The target was a fungal NmrA-like domain-containing protein from leotiomyceta, or possibly one domain of it: MPSDKHRLYIALYARSGAPKMPGGEDKYHWAFIIGPKTESKNATGRRCHAKEAMQIVAGAPQNVWEYEDRPISLYPSSAILVRMMIGKIVDEARLRDVFDSTPIRAGHVGWNCVSWIQEALGQAAQDNKALGTCRTDWNFVRDTVMWYVAKKAADHRFDGEGDFDLGKVPTWDAIEGRELVG

The starting design was a minibinder of 71 residues: NHAELVPRIKRQIISAVKNGDQAKAEALLAESIKLAAEVTDEKVKSKYEQLAVLARERLALRFPSYDPYSD

Predicted starting complex, target first:
Amino acid sequence: MPSDKHRLYIALYARSGAPKMPGGEDKYHWAFIIGPKTESKNATGRRCHAKEAMQIVAGAPQNVWEYEDRPISLYPSSAILVRMMIGKIVDEARLRDVFDSTPIRAGHVGWNCVSWIQEALGQAAQDNKALGTCRTDWNFVRDTVMWYVAKKAADHRFDGEGDFDLGKVPTWDAIEGRELVG
Amino acid sequence: NHAELVPRIKRQIISAVKNGDQAKAEALLAESIKLAAEVTDEKVKSKYEQLAVLARERLALRFPSYDPYSD
């Protein structure tokens, strides 16, 4: 079927630190997920993001930003909160090269994982060959996924008080503007 | 029995996180994973798996030292 190609998702993960960005985007950790359109319990994919890892530098612990591109299970075994499908992938190796080429700018004031996602998304849009049908405008992507995670939080998806199947990751389709998985 | 244990572990997870007790919440996560692995009834297994999801989310939202990406 033509729709069997992998999809690009924005995924938001739980994070405990106080947000520093005016829009509160860094209340969460942001990552790309590459995976199938339709999930199964055994589905796998990849996570591509800038993350902090603790290292000992000059004898002291220090958080260091690094790029990570790794296989993951799509079964919810992490602190993922929501996903938003933003595009069909027509050349996955090319897309991963775009992400890998997007710099880690750790020395820049205020730079974080959200900054990396914004830049990487812009690079994928400028490349214009790895993605097929997609929504890559930053304002749209940012506003939609922030709205969606806030909606699910208000519905008690994350505090144990709601009526949800916690074995499923809430998923929004940004192309068609509808929820795929509640 | 599991019908009583699942909701008890759920309440304990929520309480441990609310009280700032990271070690207890992590122990409850580990217990939920263990019970999910031991149980053969798929509906009961799913309930313990869902407790693990809740615990991971609550831990990551509350405690800076908790790694939210462990798969």

The site combined strand residues of the target, including Tyr13, His29, Arg47, His49 and Leu81, with loops around Ala14 to Ser16, Tyr75 to Ile80 and Phe158 to Gly167. The binder laid its third helix against these loops, while its C-terminal tail reached the strands. All structures were predicted rather than measured, and the effect of each substitution was likewise inferred from how a computational model rated the interface.

Round 1 tested Gln50Leu in the binder's third helix. The glutamine had rested against target Asp165 and Leu166, hydrogen bonding to the former and to the backbone of the latter. The substitution was computed to be neutral, and the starting design remained the current lead. Leucine touched target Ser16 instead, but the whole binder sat differently, so the tie said little about the value of the original hydrogen bonds.

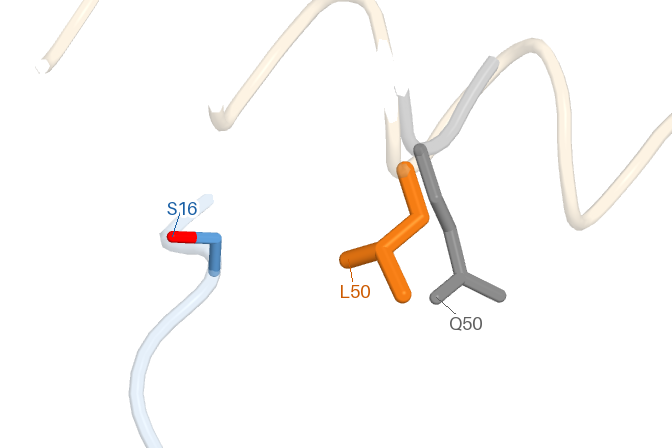
Gln50Leu near target Ser16, with the old binder laid onto the new pose, the old side chain in gray, the new one in orange and the target in blue. Only one of the repeated predictions is pictured each time, with dashes for its possible hydrogen bonds; some don't hold up in repeat predictions, and the text doesn't count them.

In round 2, Lys10Thr shortened a first-helix side chain that lay against target Gly160 and hydrogen bonded to its backbone. This was computed to be strongly unfavorable. The variant could not be placed on the target with confidence. Threonine was probably too short to span the gap that lysine had bridged.

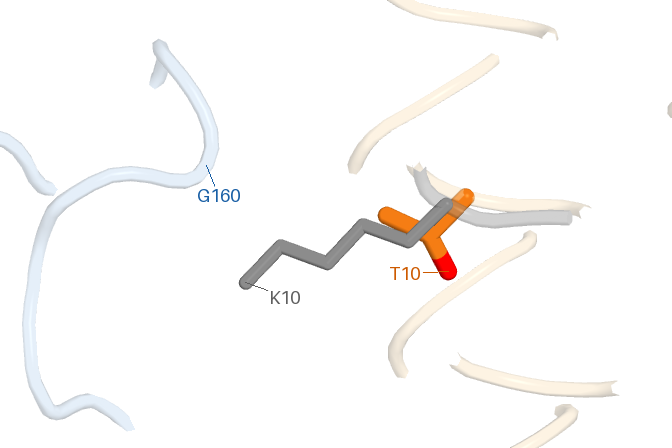
Lys10Thr and target Gly160, with the variant laid onto the earlier pose.

Round 3 made Phe63Val in the binder's tail, where phenylalanine only grazed target Ser16. The computed effect was highly unfavorable, and no reliable binding geometry emerged. So slight a contact did not explain the loss, although the ring may have helped to organize the binder itself.

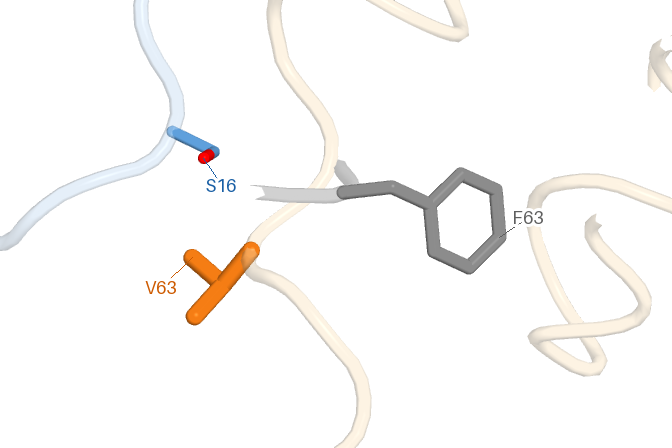
Phe63Val beside target Ser16, superimposed on the earlier pose.

Binder Arg62, at the end of the third helix, also made only glancing contact with target Ser16. In round 4, Arg62His was computed to be favorable, and this variant became the current lead. Histidine touched Ser16 just as lightly, leaving the gain unexplained by the contacts.

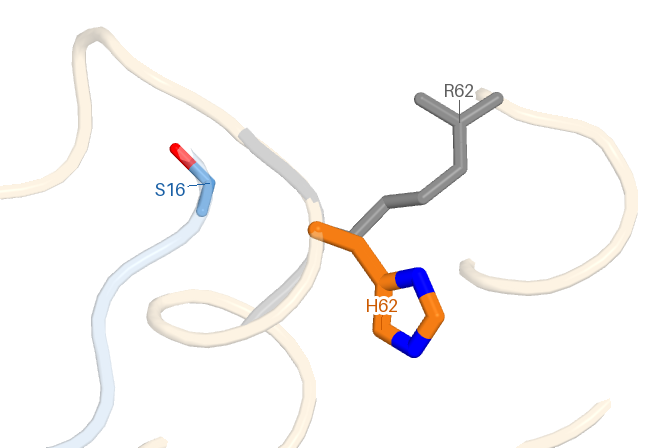
Arg62His beside target Ser16.

Round 5 introduced Glu49Thr into the third helix. Glutamate had formed a salt bridge with target Lys41 and had both packed against and hydrogen bonded to target Tyr75. The substitution was computed to be unfavorable and was dropped. Threonine kept only the packing against Tyr75. The lost polar contacts were not necessarily the cause, since a short, β-branched side chain also tends to destabilize a helix.

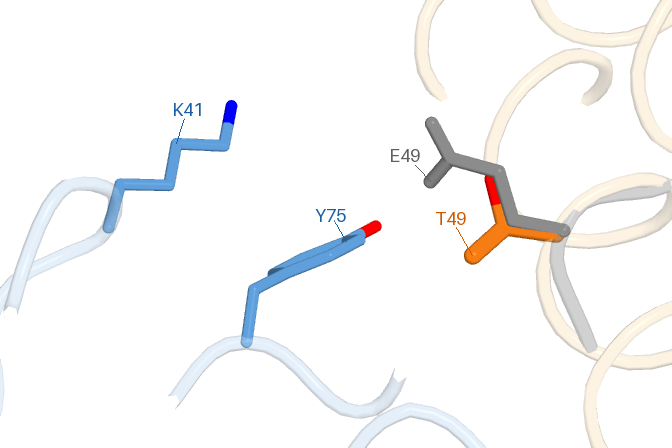
Glu49Thr with target Lys41 and Tyr75.

In round 6, Tyr69Leu replaced a tail residue that lay across target Tyr13, His29, Arg47 and His49. Computed to be favorable, it joined His62 in the current lead. Leucine preserved these contacts and also reached target Lys51. Although these target residues are polar, their rings and methylene groups offer nonpolar surface, which a compact aliphatic side chain may have fitted better than a flat ring.

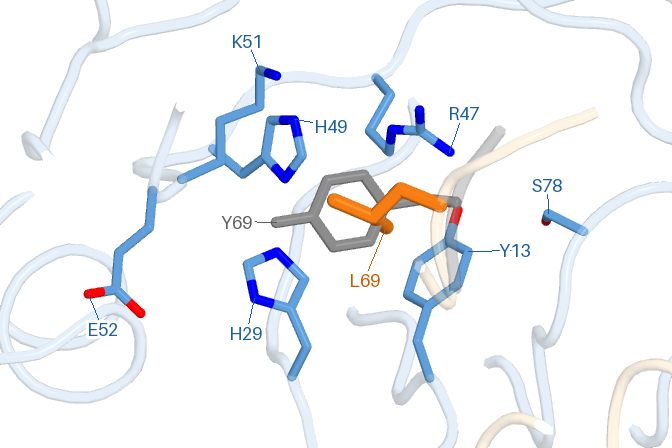
Tyr69Leu among target Tyr13, His29, Arg47, His49 and Lys51.

Round 7 examined Pro68Tyr, at a tail position whose backbone hydrogen bonded to that of target Ala79. The computed outcome was essentially unchanged, so proline stayed. Tyrosine kept the backbone bond, packed against target Ala14, Arg15 and His29, and hydrogen bonded to His29. Binder Pro64 gained contact with target Ser16, while binder Leu69 gained a backbone hydrogen bond to target Ser78 but lost its packing against His29 and Arg47. The gains and losses appeared to cancel.

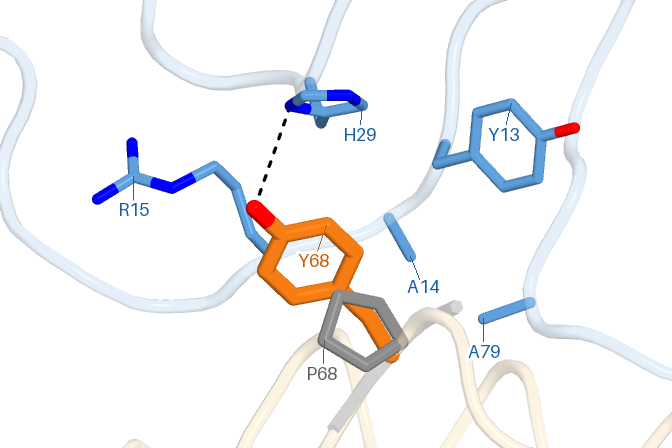
Pro68Tyr with target Ala14, Arg15, His29 and Ala79.

Binder Ala60, in the third helix, sat against target Ala14 and shared a backbone hydrogen bond with target Ser16. Round 8 replaced it through Ala60Trp, which was computed to be severely unfavorable. No dependable placement was found for the variant. Where two backbones approached so closely, there was probably no room for an indole ring.

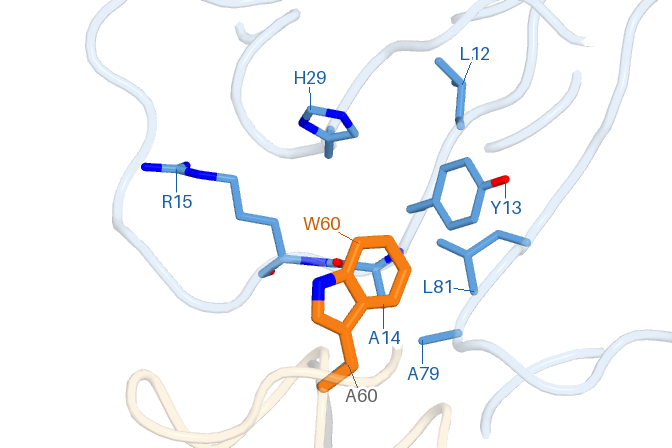
Ala60Trp laid onto the earlier pose, near target Tyr13, Ala14, Arg15, Ala79 and Leu81.

Round 9 tested Leu54Lys, at a third-helix position in contact with target Gly160. The result was computed to be very unfavorable, with the binder's position left uncertain. Glycine exposes its backbone to close packing, and covering it with lysine may have carried the cost of partly burying a charge.

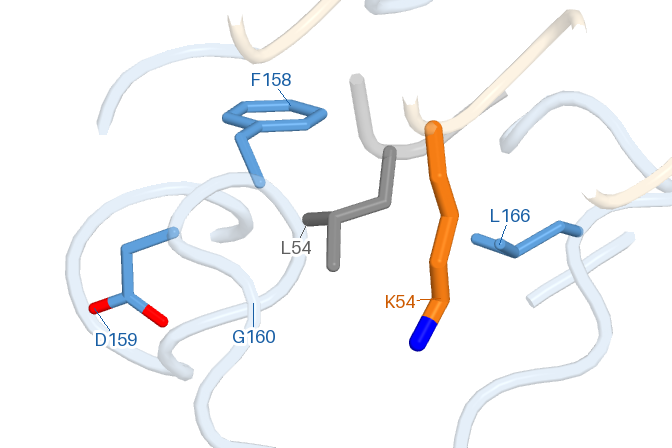
Leu54Lys with target Phe158, Asp159, Gly160 and Leu166.

Round 10 returned to the tail phenylalanine that brushed target Ser16, this time with Phe63Ser. The substitution was computed to be strongly unfavorable. Ser63 made a backbone hydrogen bond to Ser16, binder Arg58 gained a salt bridge with target Asp159, and binder Leu69 gained a backbone hydrogen bond to target Arg47. Binder Glu57 lost its salt bridge with target Arg157. These shifts gave no clear explanation, but the losses with both valine and serine suggested that the large ring supported the tail's conformation.

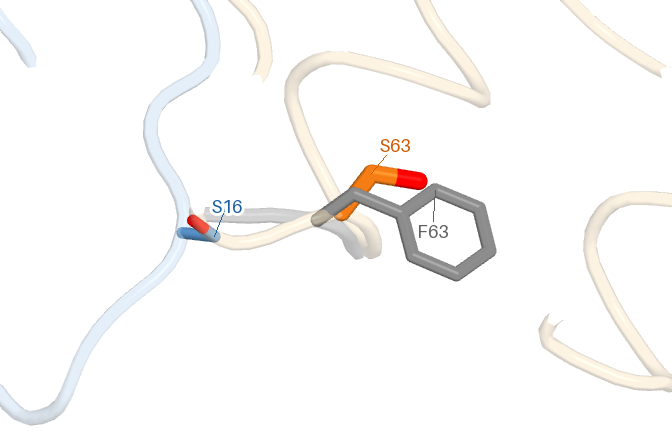
Phe63Ser beside target Ser16.

In round 11, Glu57Ile altered a third-helix residue that touched target Leu81 and paired with target Arg157. It was computed to be favorable and was carried into the current lead alongside His62 and Leu69. Isoleucine nestled against target Ala79, Leu81 and Phe158. Binder Leu54 also reached target Leu166, and the backbones of binder Leu69 and Ser70 hydrogen bonded to target Ser78. Filling this hydrophobic patch was apparently worth more than the salt bridge.

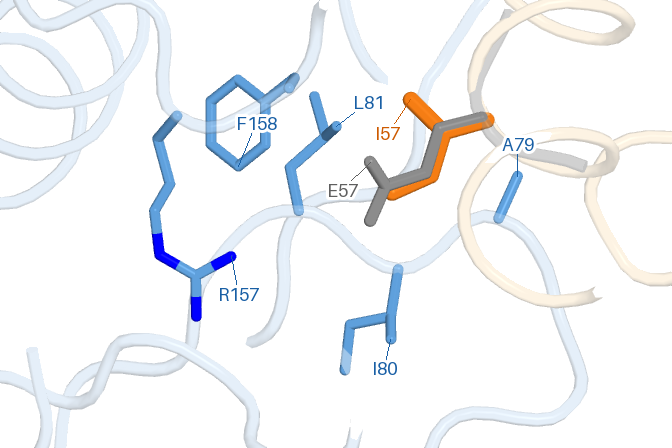
Glu57Ile with target Ala79, Leu81, Arg157 and Phe158.

Round 12 made Ser70Lys in the tail, where serine had a backbone hydrogen bond to target Ser78. The computed effect was neutral, and serine was retained. Lysine lost the bond and merely skimmed target Ser77 and Ser78, suggesting that this position contributed little.

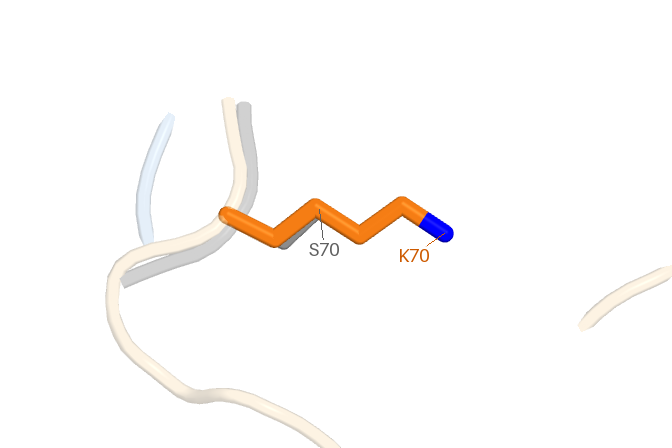
Ser70Lys, with no target residue close enough to be drawn.

In the current lead, Glu42 of the third helix formed a salt bridge with target Lys41. Round 13 reversed its charge with Glu42Arg, which was computed to make no appreciable difference and was not kept. Arginine found no steady partner on the target. The original ion pair was probably peripheral, where water would weaken its contribution.

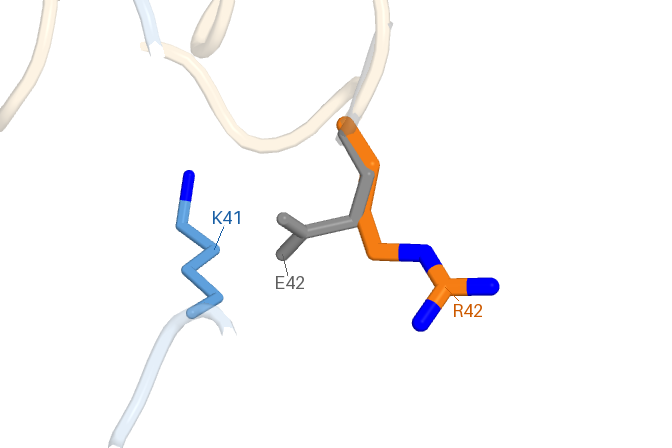
Glu42Arg with target Lys41.

Round 14 tested Leu61Met near the end of the third helix, where leucine leaned on target Ala14. The exchange was computed to be neither favorable nor unfavorable, and the current lead stood. Methionine kept that contact and extended to target Leu81 and Phe158. The added packing may have been too loose to matter.

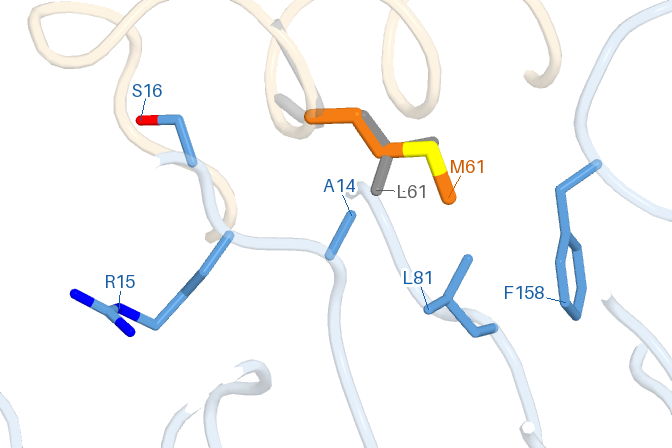
Leu61Met with target Ala14, Leu81 and Phe158.

The same leucine, still against target Ala14, was changed in round 15 by Leu61Asp. This too was computed to be neutral and was set aside. Aspartate made only faint contact with target Ala14, Arg15, Ser16 and Lys27, while binder Asp71 gained a hydrogen bond to target Ser78. Tolerance of both methionine and aspartate implied a partly exposed position on which the interface depended little.

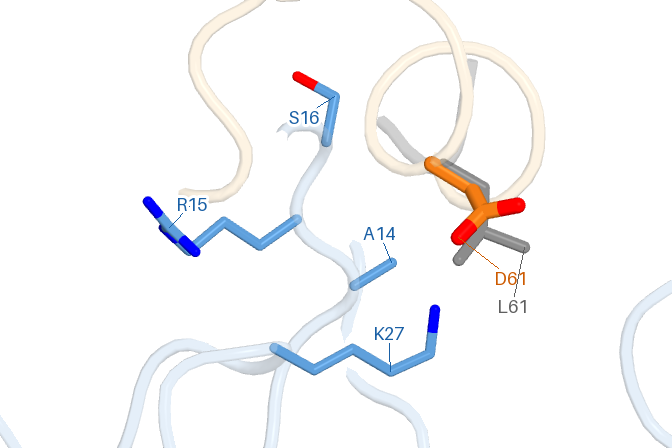
Leu61Asp with target Ala14, Arg15, Ser16 and Lys27.

Round 16 introduced Leu69Gln into the tail. Leucine had covered target Tyr13, His29, Arg47, His49 and Lys51, with a backbone hydrogen bond to target Ser78. The substitution was computed to be unfavorable, so leucine remained. Glutamine packed only against His29 and made a backbone hydrogen bond to Arg47, which also formed a salt bridge with binder Asp71. These polar interactions seemingly could not replace the broader packing of a hydrophobic side chain.

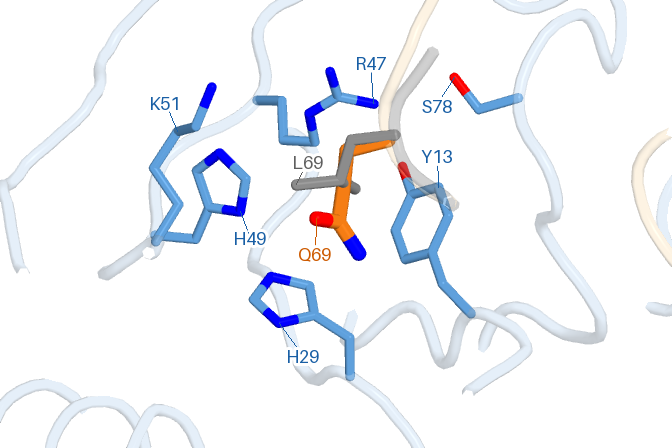
Leu69Gln among target Tyr13, His29, Arg47, His49, Lys51 and Ser78.

In round 17, Ser70Thr revisited the tail serine whose backbone bonded to target Ser78. The variant was computed to be on a par with the current lead and did not replace it. Threonine preserved the bond, as might be expected of a main-chain interaction. As with lysine, the side chain seemed to matter little.

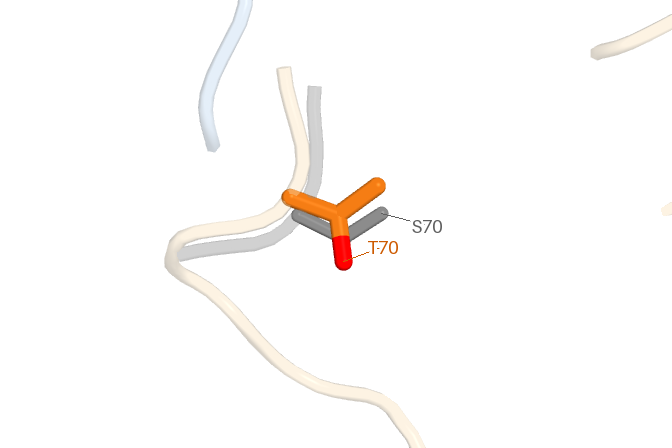
Ser70Thr, with no target residue near enough to be shown.

Round 18 tested Glu49Lys, where the binder's glutamate paired with target Lys41 and lay against target Tyr75. The charge reversal was computed to be neutral and was not adopted. Lysine, like threonine in round 5, retained only the Tyr75 contact. Loss of the salt bridge was therefore an unlikely explanation for the threonine result. Side-chain length or helix preference fitted both outcomes better, although the two were tested in different leads.

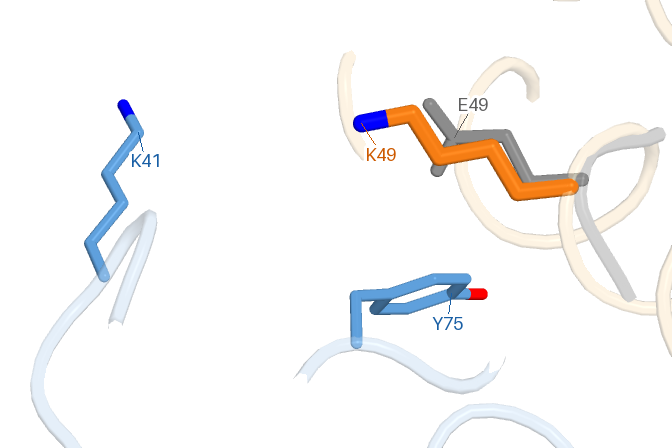
Glu49Lys with target Lys41 and Tyr75.

The best design overall was the lead established in round 11, carrying Glu57Ile, Arg62His and Tyr69Leu: NHAELVPRIKRQIISAVKNGDQAKAEALLAESIKLAAEVTDEKVKSKYEQLAVLARIRLALHFPSYDPLSD

Together, these substitutions were computed to be strongly favorable relative to the starting design, and the interface was predicted with confidence.

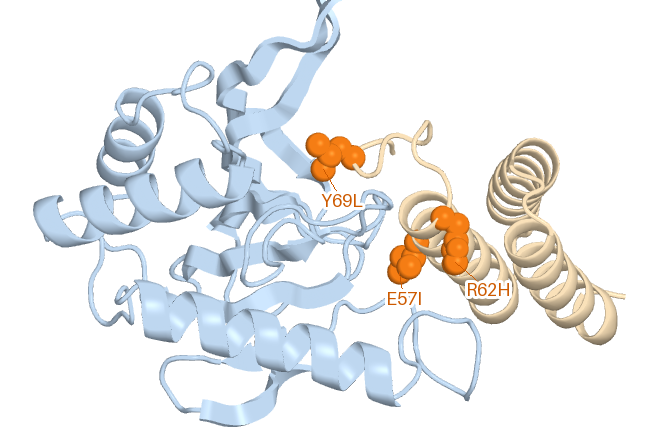
The whole final complex, with the target in pale blue, the binder in pale orange and the side chains of Ile57, His62 and Leu69 as orange spheres.

For this target, the predictions favored a helix and tail anchored by aliphatic side chains. Binder Ile57 suited the patch formed by target Ala79, Leu81 and Phe158, binder Leu54 covered target Gly160 and Leu166, and binder Leu69 fitted the target strands around Tyr13, His29 and His49. The predictions also favored a long lysine at binder position 10 and a small alanine at 60, along with histidine at 62 and phenylalanine at 63, whose value was not evident from their contacts. Binder Val53, Arg56 and Arg58 lined the interface too, but were never varied.

The changes to avoid, by the same predictions, were bulk at binder position 60, a positive charge at 54, a polar amide at 69, a small side chain at 63, and threonine at 10 or 49. Positions 42, 61, 68 and 70 accepted the alternatives tried, and 49 accepted a long side chain of either charge. Overall, the modelled interface depended more on well-placed hydrophobic packing than on individual salt bridges, and extra contacts alone did not ensure a more favorable design.